The target is a MobA-like NTP transferase domain-containing protein from Methylophaga.

Target sequence: MALEKVAPIILAAGKSTRFGSNKLLAEVEFKGITQALLLHTLSPWLDVFERVYLVTPKENQLIEEACHSIDHSIEFIKAEQSELGMGHSLAAGVEACHSSQGYLIGLADMPMIEPEILENLVNKLEQGFPIAAPYFEGRRGHPVAFSQIYRDALLALSGDVGAKSILLENEKLIEKVNVKSSSVLTDIDLKSDLSVLS

Starting nanobody, numbered sequentially rather than by an antibody scheme: QVQLQESGGGLVQAGGSLRLSCAASGNIFSILLMGWYRQAPGKEREFVASITSDGKIFYADSVKGRFTISRDNAKNTVYLQMNSLKPEDTAVYYCAVPVPLADSGPRVLAYWGQGTQVTVSS

The two are predicted to dock like this:
Amino acid sequence: MALEKVAPIILAAGKSTRFGSNKLLAEVEFKGITQALLLHTLSPWLDVFERVYLVTPKENQLIEEACHSIDHSIEFIKAEQSELGMGHSLAAGVEACHSSQGYLIGLADMPMIEPEILENLVNKLEQGFPIAAPYFEGRRGHPVAFSQIYRDALLALSGDVGAKSILLENEKLIEKVNVKSSSVLTDIDLKSDLSVLS
Amino acid sequence: QVQLQESGGGLVQAGGSLRLSCAASGNIFSILLMGWYRQAPGKEREFVASITSDGKIFYADSVKGRFTISRDNAKNTVYLQMNSLKPEDTAVYYCAVPVPLADSGPRVLAYWGQGTQVTVSS
């Protein structure tokens, strides 16, 4: 009940699916388990949240099949206009949420995010900070926590930049969660990046 | 197009009190959140307190029990009553307001006051 105050949203409708194969479905060995990259990303989120909103492309049957083992923990949100940019995917996720206090927004290709980071970001919203983000060596990473006051601005996003415009326009309000790991900056793109998971 | 006017800073002895105010003016349709931040010399700006339009209040741990935030929605004004002041409270205090704008679609812009100095002497 308390964690439904902050809605966890993971964006899995990105442009990486435009080039034929979906890297989120590629099987990867990480922490002794071989499974889809997407499932590695979801695992720490499901350690913190009972249910996660997963924003997918319109045609998502393979993603739903990959999530079969955890399907009770996932709310699938089809982003009908995901090909128009990340802003549309993010807006679709926010529109579908029943949150009262805010959103924790992450990317589906970031399997190295630890549960402690997610908990810390949620706690910042609960302490009244309007925005919170993790920082590694001065660089802002993912996921990003937005309070409910940003709902309308998030709903209006379009194009490729996602929430970057909101972050730039509110930069001095961002509460920094300093972290010791570059995990918050590391998305897995393809073959060379898979080696860092070993 | 939005202006923030802070007042109430000054020099006070430890244990004393000050009351800050910040009035928001301009083309404002709604303000959902008003807050106070502070920045001491050589340190990063830190959160002090905030209050929503429906009256939900948040405080930093360092000021809880000593500071009281309030707002007058009709005047778009936020207040910070600072009691039991300590030398560690010495800082420039800033009013901050994230303002929803609709000029070219919904946006939120953060407006900041110019700051008011609070100095607490021992």
């Amino acid at each position: 009940m308390a964690l439904e105050k902050v809605a966890p949203i993971i964006l899995a409708a990105g442009k990486s699916t435009r080039f034929g194969s979906n890297k989120l479905l590629a099987e990867v060995e990480f922490k002794g388990i071989t499974q889809a990259l997407l499932l590695h990303t979801l695992s720490p989120w499901l350690d913190v949240f009972e249910r996660v909103y997963l924003v997918t492309p319109k045609e998502n049957q393979l993603i739903e099949e990959a999530c079969h083992s955890i399907d009770h923990s996932i709310e699938f949100i089809k982003a009908e206009q995901s090909e128009l940019g990340m802003g549309h995917s993010l807006a679709a996720g926010v529109e579908a949420c029943h949150s009262s206090q805010g959103y924790l927004i992450g990317l589906a290709d970031m399997p190295m995010i630890e549960p402690e980071i997610l908990e810390n970001l949620v706690n910042k919203l609960e302490q009244g900070f309007p925005i919170a983000a993790p920082y590694f060596e001065g660089r802002r990473g993912h996921p990003v926590a937005f309070s409910q006051i940003y709902r309308d601005a998030l709903l209006a996003l379009s194009g490729d930049v996602g929430a970057k415009s909101i972050l730039l326009e509110n930069e001095k309000l961002i509460e920094k969660v300093n972290v010791k790991s570059s995990s918050v900056l590391t998305d897995i793109d393809l073959k060379s990046d898979l080696s860092v998971l070993s | 197009q939005v202006q923030l006017q802070e007042s109430g800073g000054g020099l006070v002895q430890a244990g004393g009190s000050l009351r800050l105010s910040c009035a928001a003016s301009g083309n404002i349709f709604s303000i959902l959140l008003m807050g106070w931040y502070r920045q001491a010399p050589g340190k990063e700006r830190e959160f002090v307190a905030s209050i929503t339009s429906d009256g939900k209040i948040f405080y930093a741990d360092s000021v809880k029990g000593r500071f009281t935030i309030s707002r007058d929605n009709a005047k778009n004004t936020v207040y910070l009553q600072m009691n039991s002041l300590k030398p560690e409270d010495t800082a420039v205090y800033y009013c901050a307001v994230p303002v929803p704008l609709a000029d070219s679609g919904p946006r939120v812009l953060a407006y900041w006051g110019q700051g008011t100095q609070v100095t607490v002497s021992s």

All the structures and binding effects described here come from a prediction model, not from measurements in a lab.

## Step 1: K56L

Introduced into the binder's CDR2, K56L gives a lower predicted affinity. The original lysine makes no steady contact with the target, yet with leucine in its place the model cannot settle on a bound pose. The change trades a charged, water-friendly side chain for a greasy one, but no lost contact explains the result. The starting design remains the current lead.

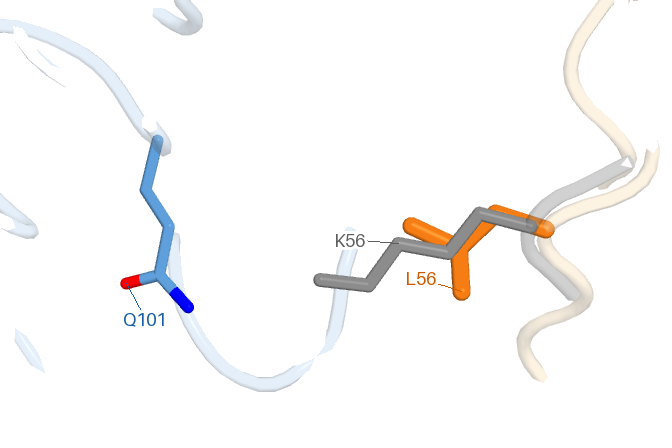
K56L near target residue Q101, with the old side chain in gray, the new one in orange and the target in blue. Dashes in these pictures mark polar contacts in a single prediction; the description keeps to bonds found in a majority of the models.

## Step 2: A96L

Here the modeled change is A96L, at the base of CDR3, and it appears to impair binding. The binder's A96 only grazes the target's L173, and the leucine version has no reliable placement on the target. A larger hydrophobic side chain can turn a glancing contact into a snug one, but only if there is space to fill. There may be too little here, and the current lead keeps its alanine.

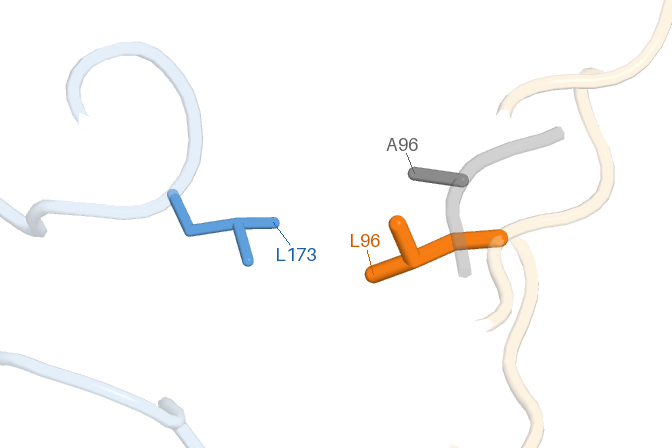
A96L beside the target's L173.

## Step 3: L33E

Under L33E, in CDR1, predicted affinity for the target goes down. The binder's L33 rests against the target's P130 and I149, both nonpolar, while the glutamate variant yields no trustworthy complex. Burying a carboxylate means stripping away its water, and neither of those side chains offers a positive charge or hydrogen bond in return. That mismatch is the likely cost, and the change is dropped.

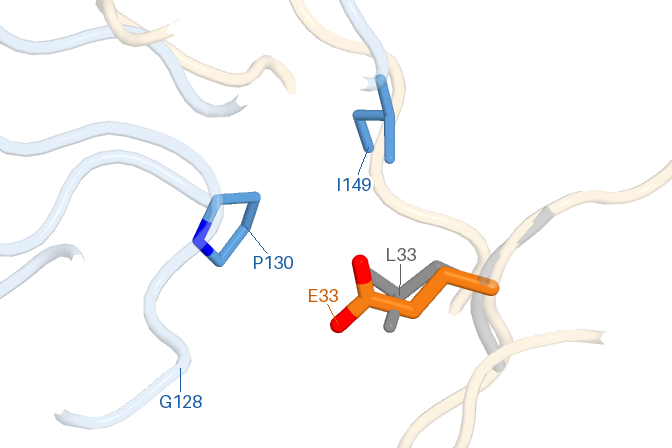
L33E laid onto the earlier design's pose, with target residues G128, P130 and I149.

## Step 4: A110S

In this binder, A110S is a predicted setback for binding. A110, in CDR3, forms a backbone-to-backbone hydrogen bond with the target's E169 and tucks against N170 and L173. With serine, the model is unsure how the proteins fit together.

Serine has the same backbone groups, so the side chain is the more probable culprit. Its hydroxyl may be poorly satisfied next to the target's leucine, where a plain methyl sits comfortably. A110 stays.

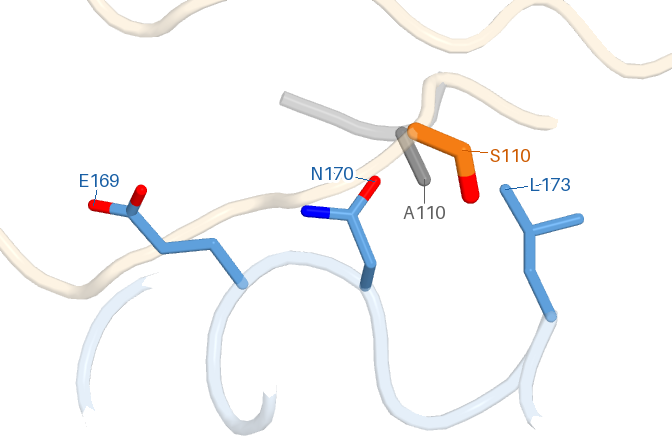
A110S overlaid on the earlier pose, next to the target's E169, N170 and L173.

## Step 5: V108M

Should V108M be adopted, the target is expected to be held more tightly. In CDR3, valine touches the target's Y150 and makes a backbone hydrogen bond to N170. Methionine keeps both interactions and also reaches the target's I149.

Valine is short and branches close to the backbone, whereas methionine is long and flexible. That extra reach probably lets it cover more of this hydrophobic surface. V108M becomes part of the current lead.

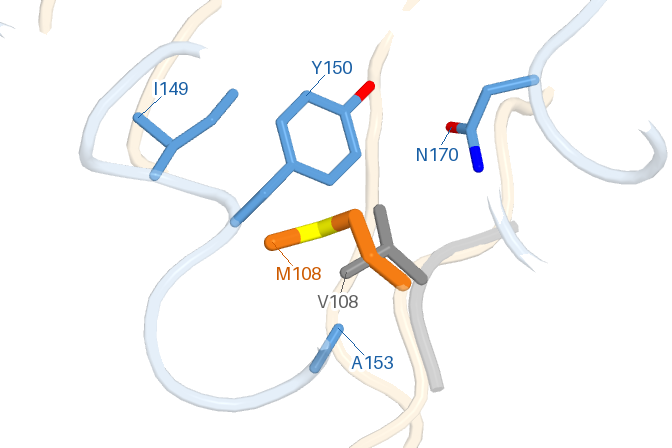
V108M among target residues I149, Y150, A153 and N170.

## Step 6: R107Y

Made in the current lead, R107Y gives a severely compromised predicted affinity. The binder's R107, in CDR3, forms a salt bridge with the target's E169, and no convincing pose emerges once it becomes tyrosine. Tyrosine can donate a hydrogen bond, but it lacks a positive charge, and its rigid ring cannot follow the path of an arginine. Either difference could matter. The arginine is retained.

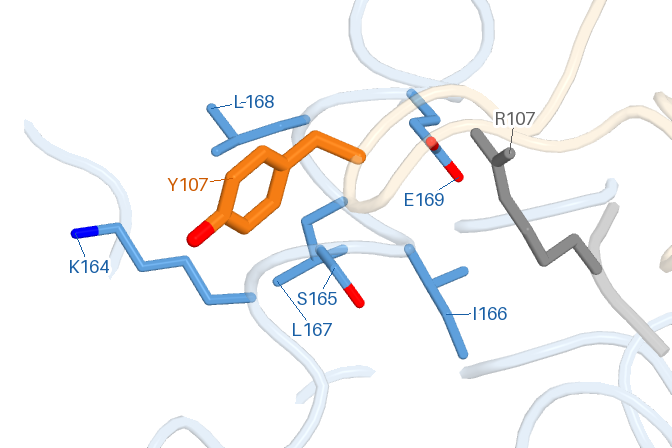
R107Y placed on the earlier pose, alongside the target stretch from K164 to E169.

## Step 7: R107M

What is modeled this time is R107M, and it appears to weaken binding sharply. The salt bridge to the target's E169 is again impossible, and again the binder's placement is uncertain.

Methionine resembles the long, flexible stem of arginine without its charged tip. Since a ring and a slender chain both fare badly, the missing charge is a better explanation than shape alone. The current lead keeps R107.

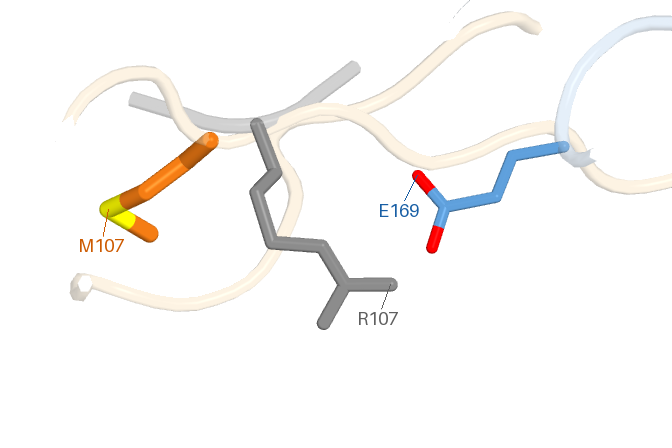
R107M superimposed on the earlier pose, with the target's E169.

## Step 8: M108P

With M108P, computed affinity falls steeply. The binder's M108 lies against the target's I149 and Y150 while its backbone bonds to N170, but the proline variant finds no dependable fit.

Proline has far less reach than methionine. It also removes the backbone NH and restricts how the chain can bend, so it could disturb packing, hydrogen bonding and loop shape at once. This step cannot separate those effects, and methionine stays.

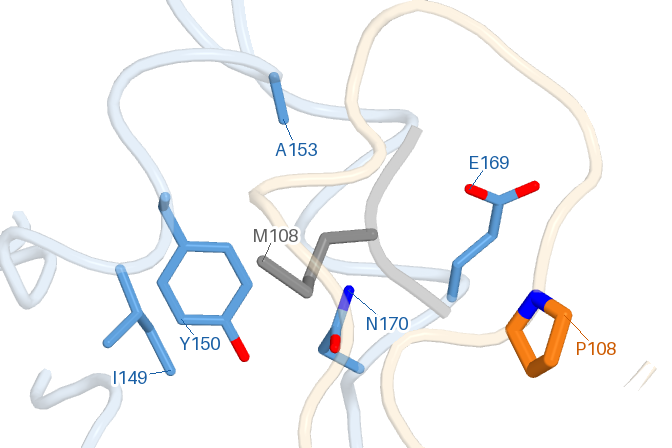
M108P laid onto the earlier pose, with target residues I149, Y150, A153, E169 and N170.

## Step 9: P106Y

Introduced into CDR3, P106Y is a major setback for predicted binding. The binder's P106 sits against D152 and A156 on a target helix. With tyrosine there, the model loses confidence in the complex. A compact proline may suit this close approach while also bracing the loop, whereas tyrosine needs much more room and frees the backbone. The current lead is unchanged.

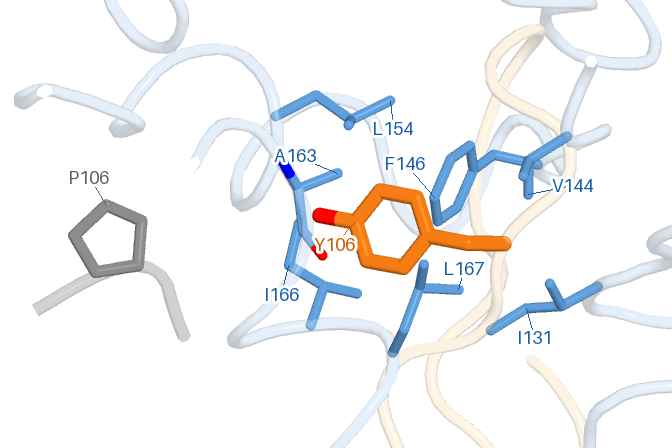
P106Y overlaid on the earlier pose, with target residues including F146, L154, I166 and L167.

## Step 10: L33Y

If L33Y is adopted, the target is predicted to be held much more tightly. Tyrosine contacts the same target residues as leucine did, P130 and I149. Elsewhere, the binder's P98 loses its contact with I149.

The contact partners alone do not explain so large a gain. A plausible reading is that the broad aromatic face covers this nonpolar patch better, as rings often stack well against proline. That would also fit the poor showing of glutamate here. L33Y joins V108M in the current lead.

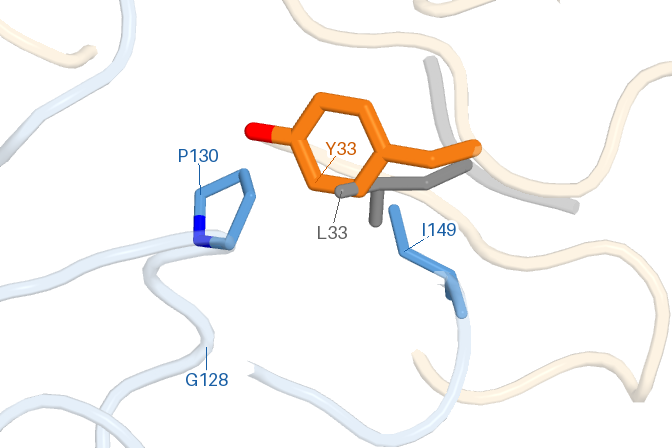
L33Y with the target's G128, P130 and I149.

## Step 11: P100R

Introduced into the binder, P100R gives an improved predicted affinity. P100, in CDR3, has no consistent contact with the target, while arginine reaches out to form a salt bridge with the target's D152.

The gain probably comes from pairing an acidic residue with a long, positively charged side chain, at a position that had no steady contact to give up. Removing proline might also let the loop adjust. The current lead now carries L33Y, P100R and V108M.

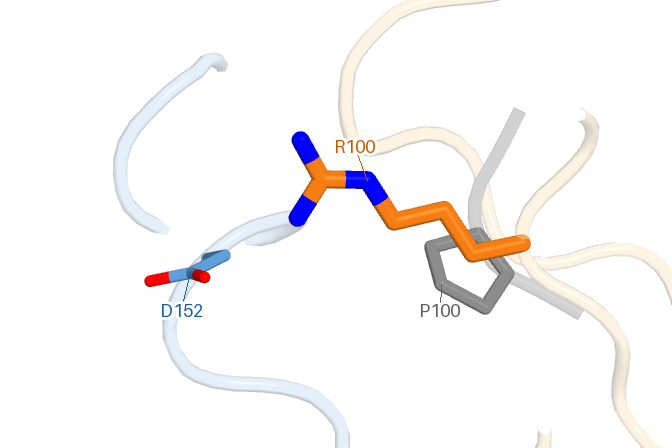
P100R and the target's D152.

## Step 12: R107K

The change modeled here is R107K, and it appears to leave binding essentially unaffected. Lysine makes a salt bridge with the target's E169, just as arginine does. Set beside the large losses with tyrosine and methionine, this suggests that the position needs a positive charge on a long side chain, with the exact shape of the tip mattering little. With no clear gain, the current lead keeps arginine.

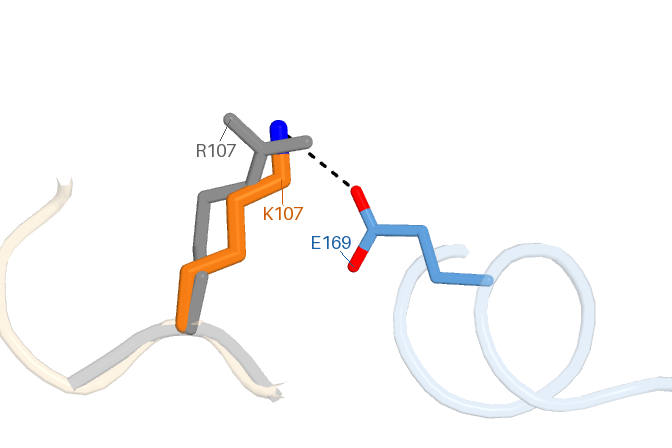
R107K and the target's E169.

## Step 13: F58Y

Under F58Y, in CDR2, predicted affinity holds steady. Both rings lie against the target's Q127 and G128. Tyrosine differs only by a hydroxyl, which picks up no new partner, so the shared ring seems to provide the contact. Glycine has no side chain, and its exposed backbone can make a good resting place for a flat aromatic group. F58 remains.

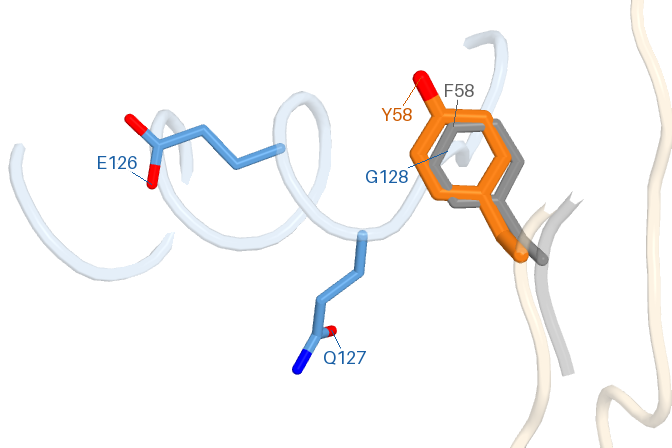
F58Y beside target residues E126, Q127 and G128.

## Step 14: A96M

In the current lead, A96M is a large setback for modeled binding. Alanine's light brush with the target's L173 gives way to a complex the model cannot place with confidence.

Methionine bends more readily than leucine, yet both are unfavorable at binder position 96. The simplest inference is that the base of CDR3 has little spare room, either against the target or within the nanobody itself. The change is discarded.

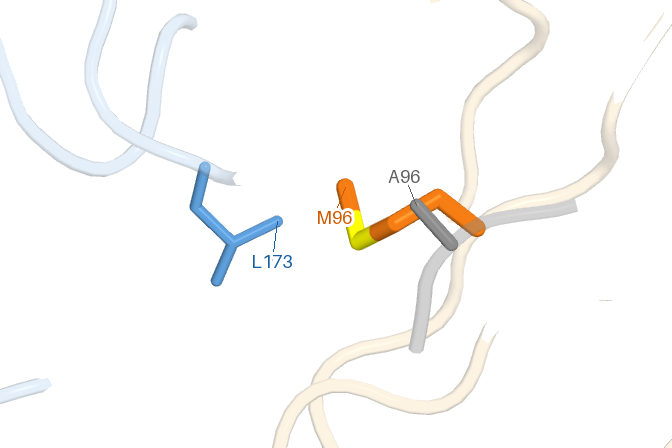
A96M near the target's L173.

## Step 15: Y33L

Should Y33L be adopted, restoring the original residue, the target is expected to be held more weakly. Leucine still meets the target's P130 and I149, but the binder's M108 no longer touches I149.

This reversal shows that the model still prefers tyrosine with R100 present. The ring may help organize the packing around I149, although M108 reached that residue alongside leucine in step 5, so the contact does not strictly depend on it. Y33 stays.

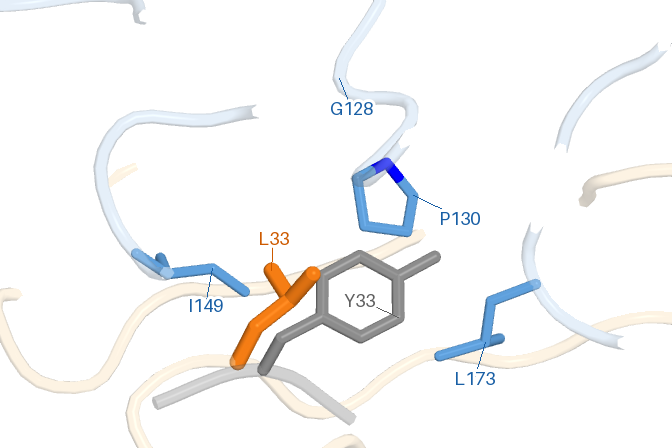
Y33L with target residues G128, P130, I149 and L173.

## Step 16: P98Y

Placed in CDR3, P98Y gives a greatly reduced predicted affinity. In the current lead, P98 nestles against the target's L173, while the tyrosine variant has no well-defined binding pose. As at position 106, a bulky ring may crowd a site suited to proline, or the loop may depend on proline's stiffness. The change is not carried forward.

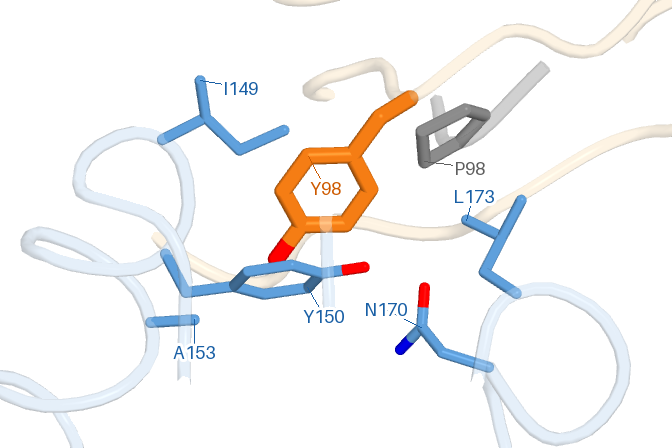
P98Y superimposed on the earlier pose, with the target's I149, Y150, A153, N170 and L173.

## What this target wants

The best design combines L33Y, P100R and V108M. It is predicted to bind far better than the starting nanobody, and its interface is modeled with confidence.

Final sequence: QVQLQESGGGLVQAGGSLRLSCAASGNIFSILYMGWYRQAPGKEREFVASITSDGKIFYADSVKGRFTISRDNAKNTVYLQMNSLKPEDTAVYYCAVPVRLADSGPRMLAYWGQGTQVTVSS

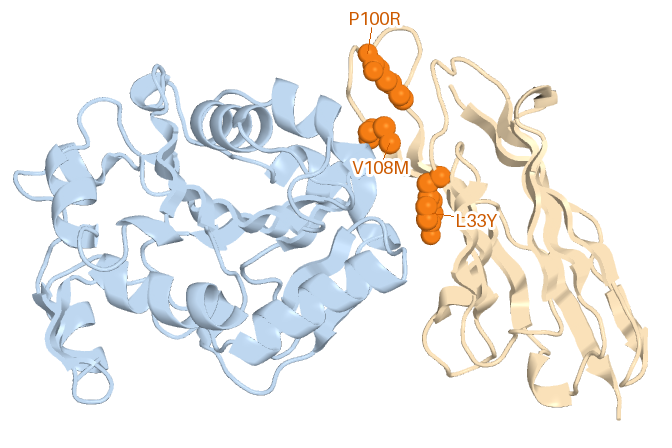
The whole final complex, with the target in pale blue, the binder in pale orange and the side chains that differ from the start as orange spheres.

The predictions favor a binder that covers the target's hydrophobic surface around P130, I149 and Y150. Tyrosine is preferred over leucine at binder position 33, and methionine over valine at 108, with L32 also contacting the target's I149. Other binder aromatics extend the interface: Y37 and W112 meet the target's L173, and F47 meets F129, although these positions were never varied. At binder position 58, phenylalanine and tyrosine serve about equally.

They also favor positive charges opposite the target's acidic residues: arginine at binder position 100 for D152, and arginine or lysine at 107 for E169. Close by, the backbone of the binder's M108 and A110 hydrogen-bonds to the target's N170, and A110 also pairs with the backbone of E169.

Elsewhere in CDR3, the predictions favor keeping things compact, with alanine at 96 and 110 and proline at 98 and 106. They argue against added bulk at 96, 98 or 106, a neutral residue at 107, proline at 108, serine at 110 and a negative charge at 33. They also favor lysine over leucine at 56, even though it has no steady partner on the target.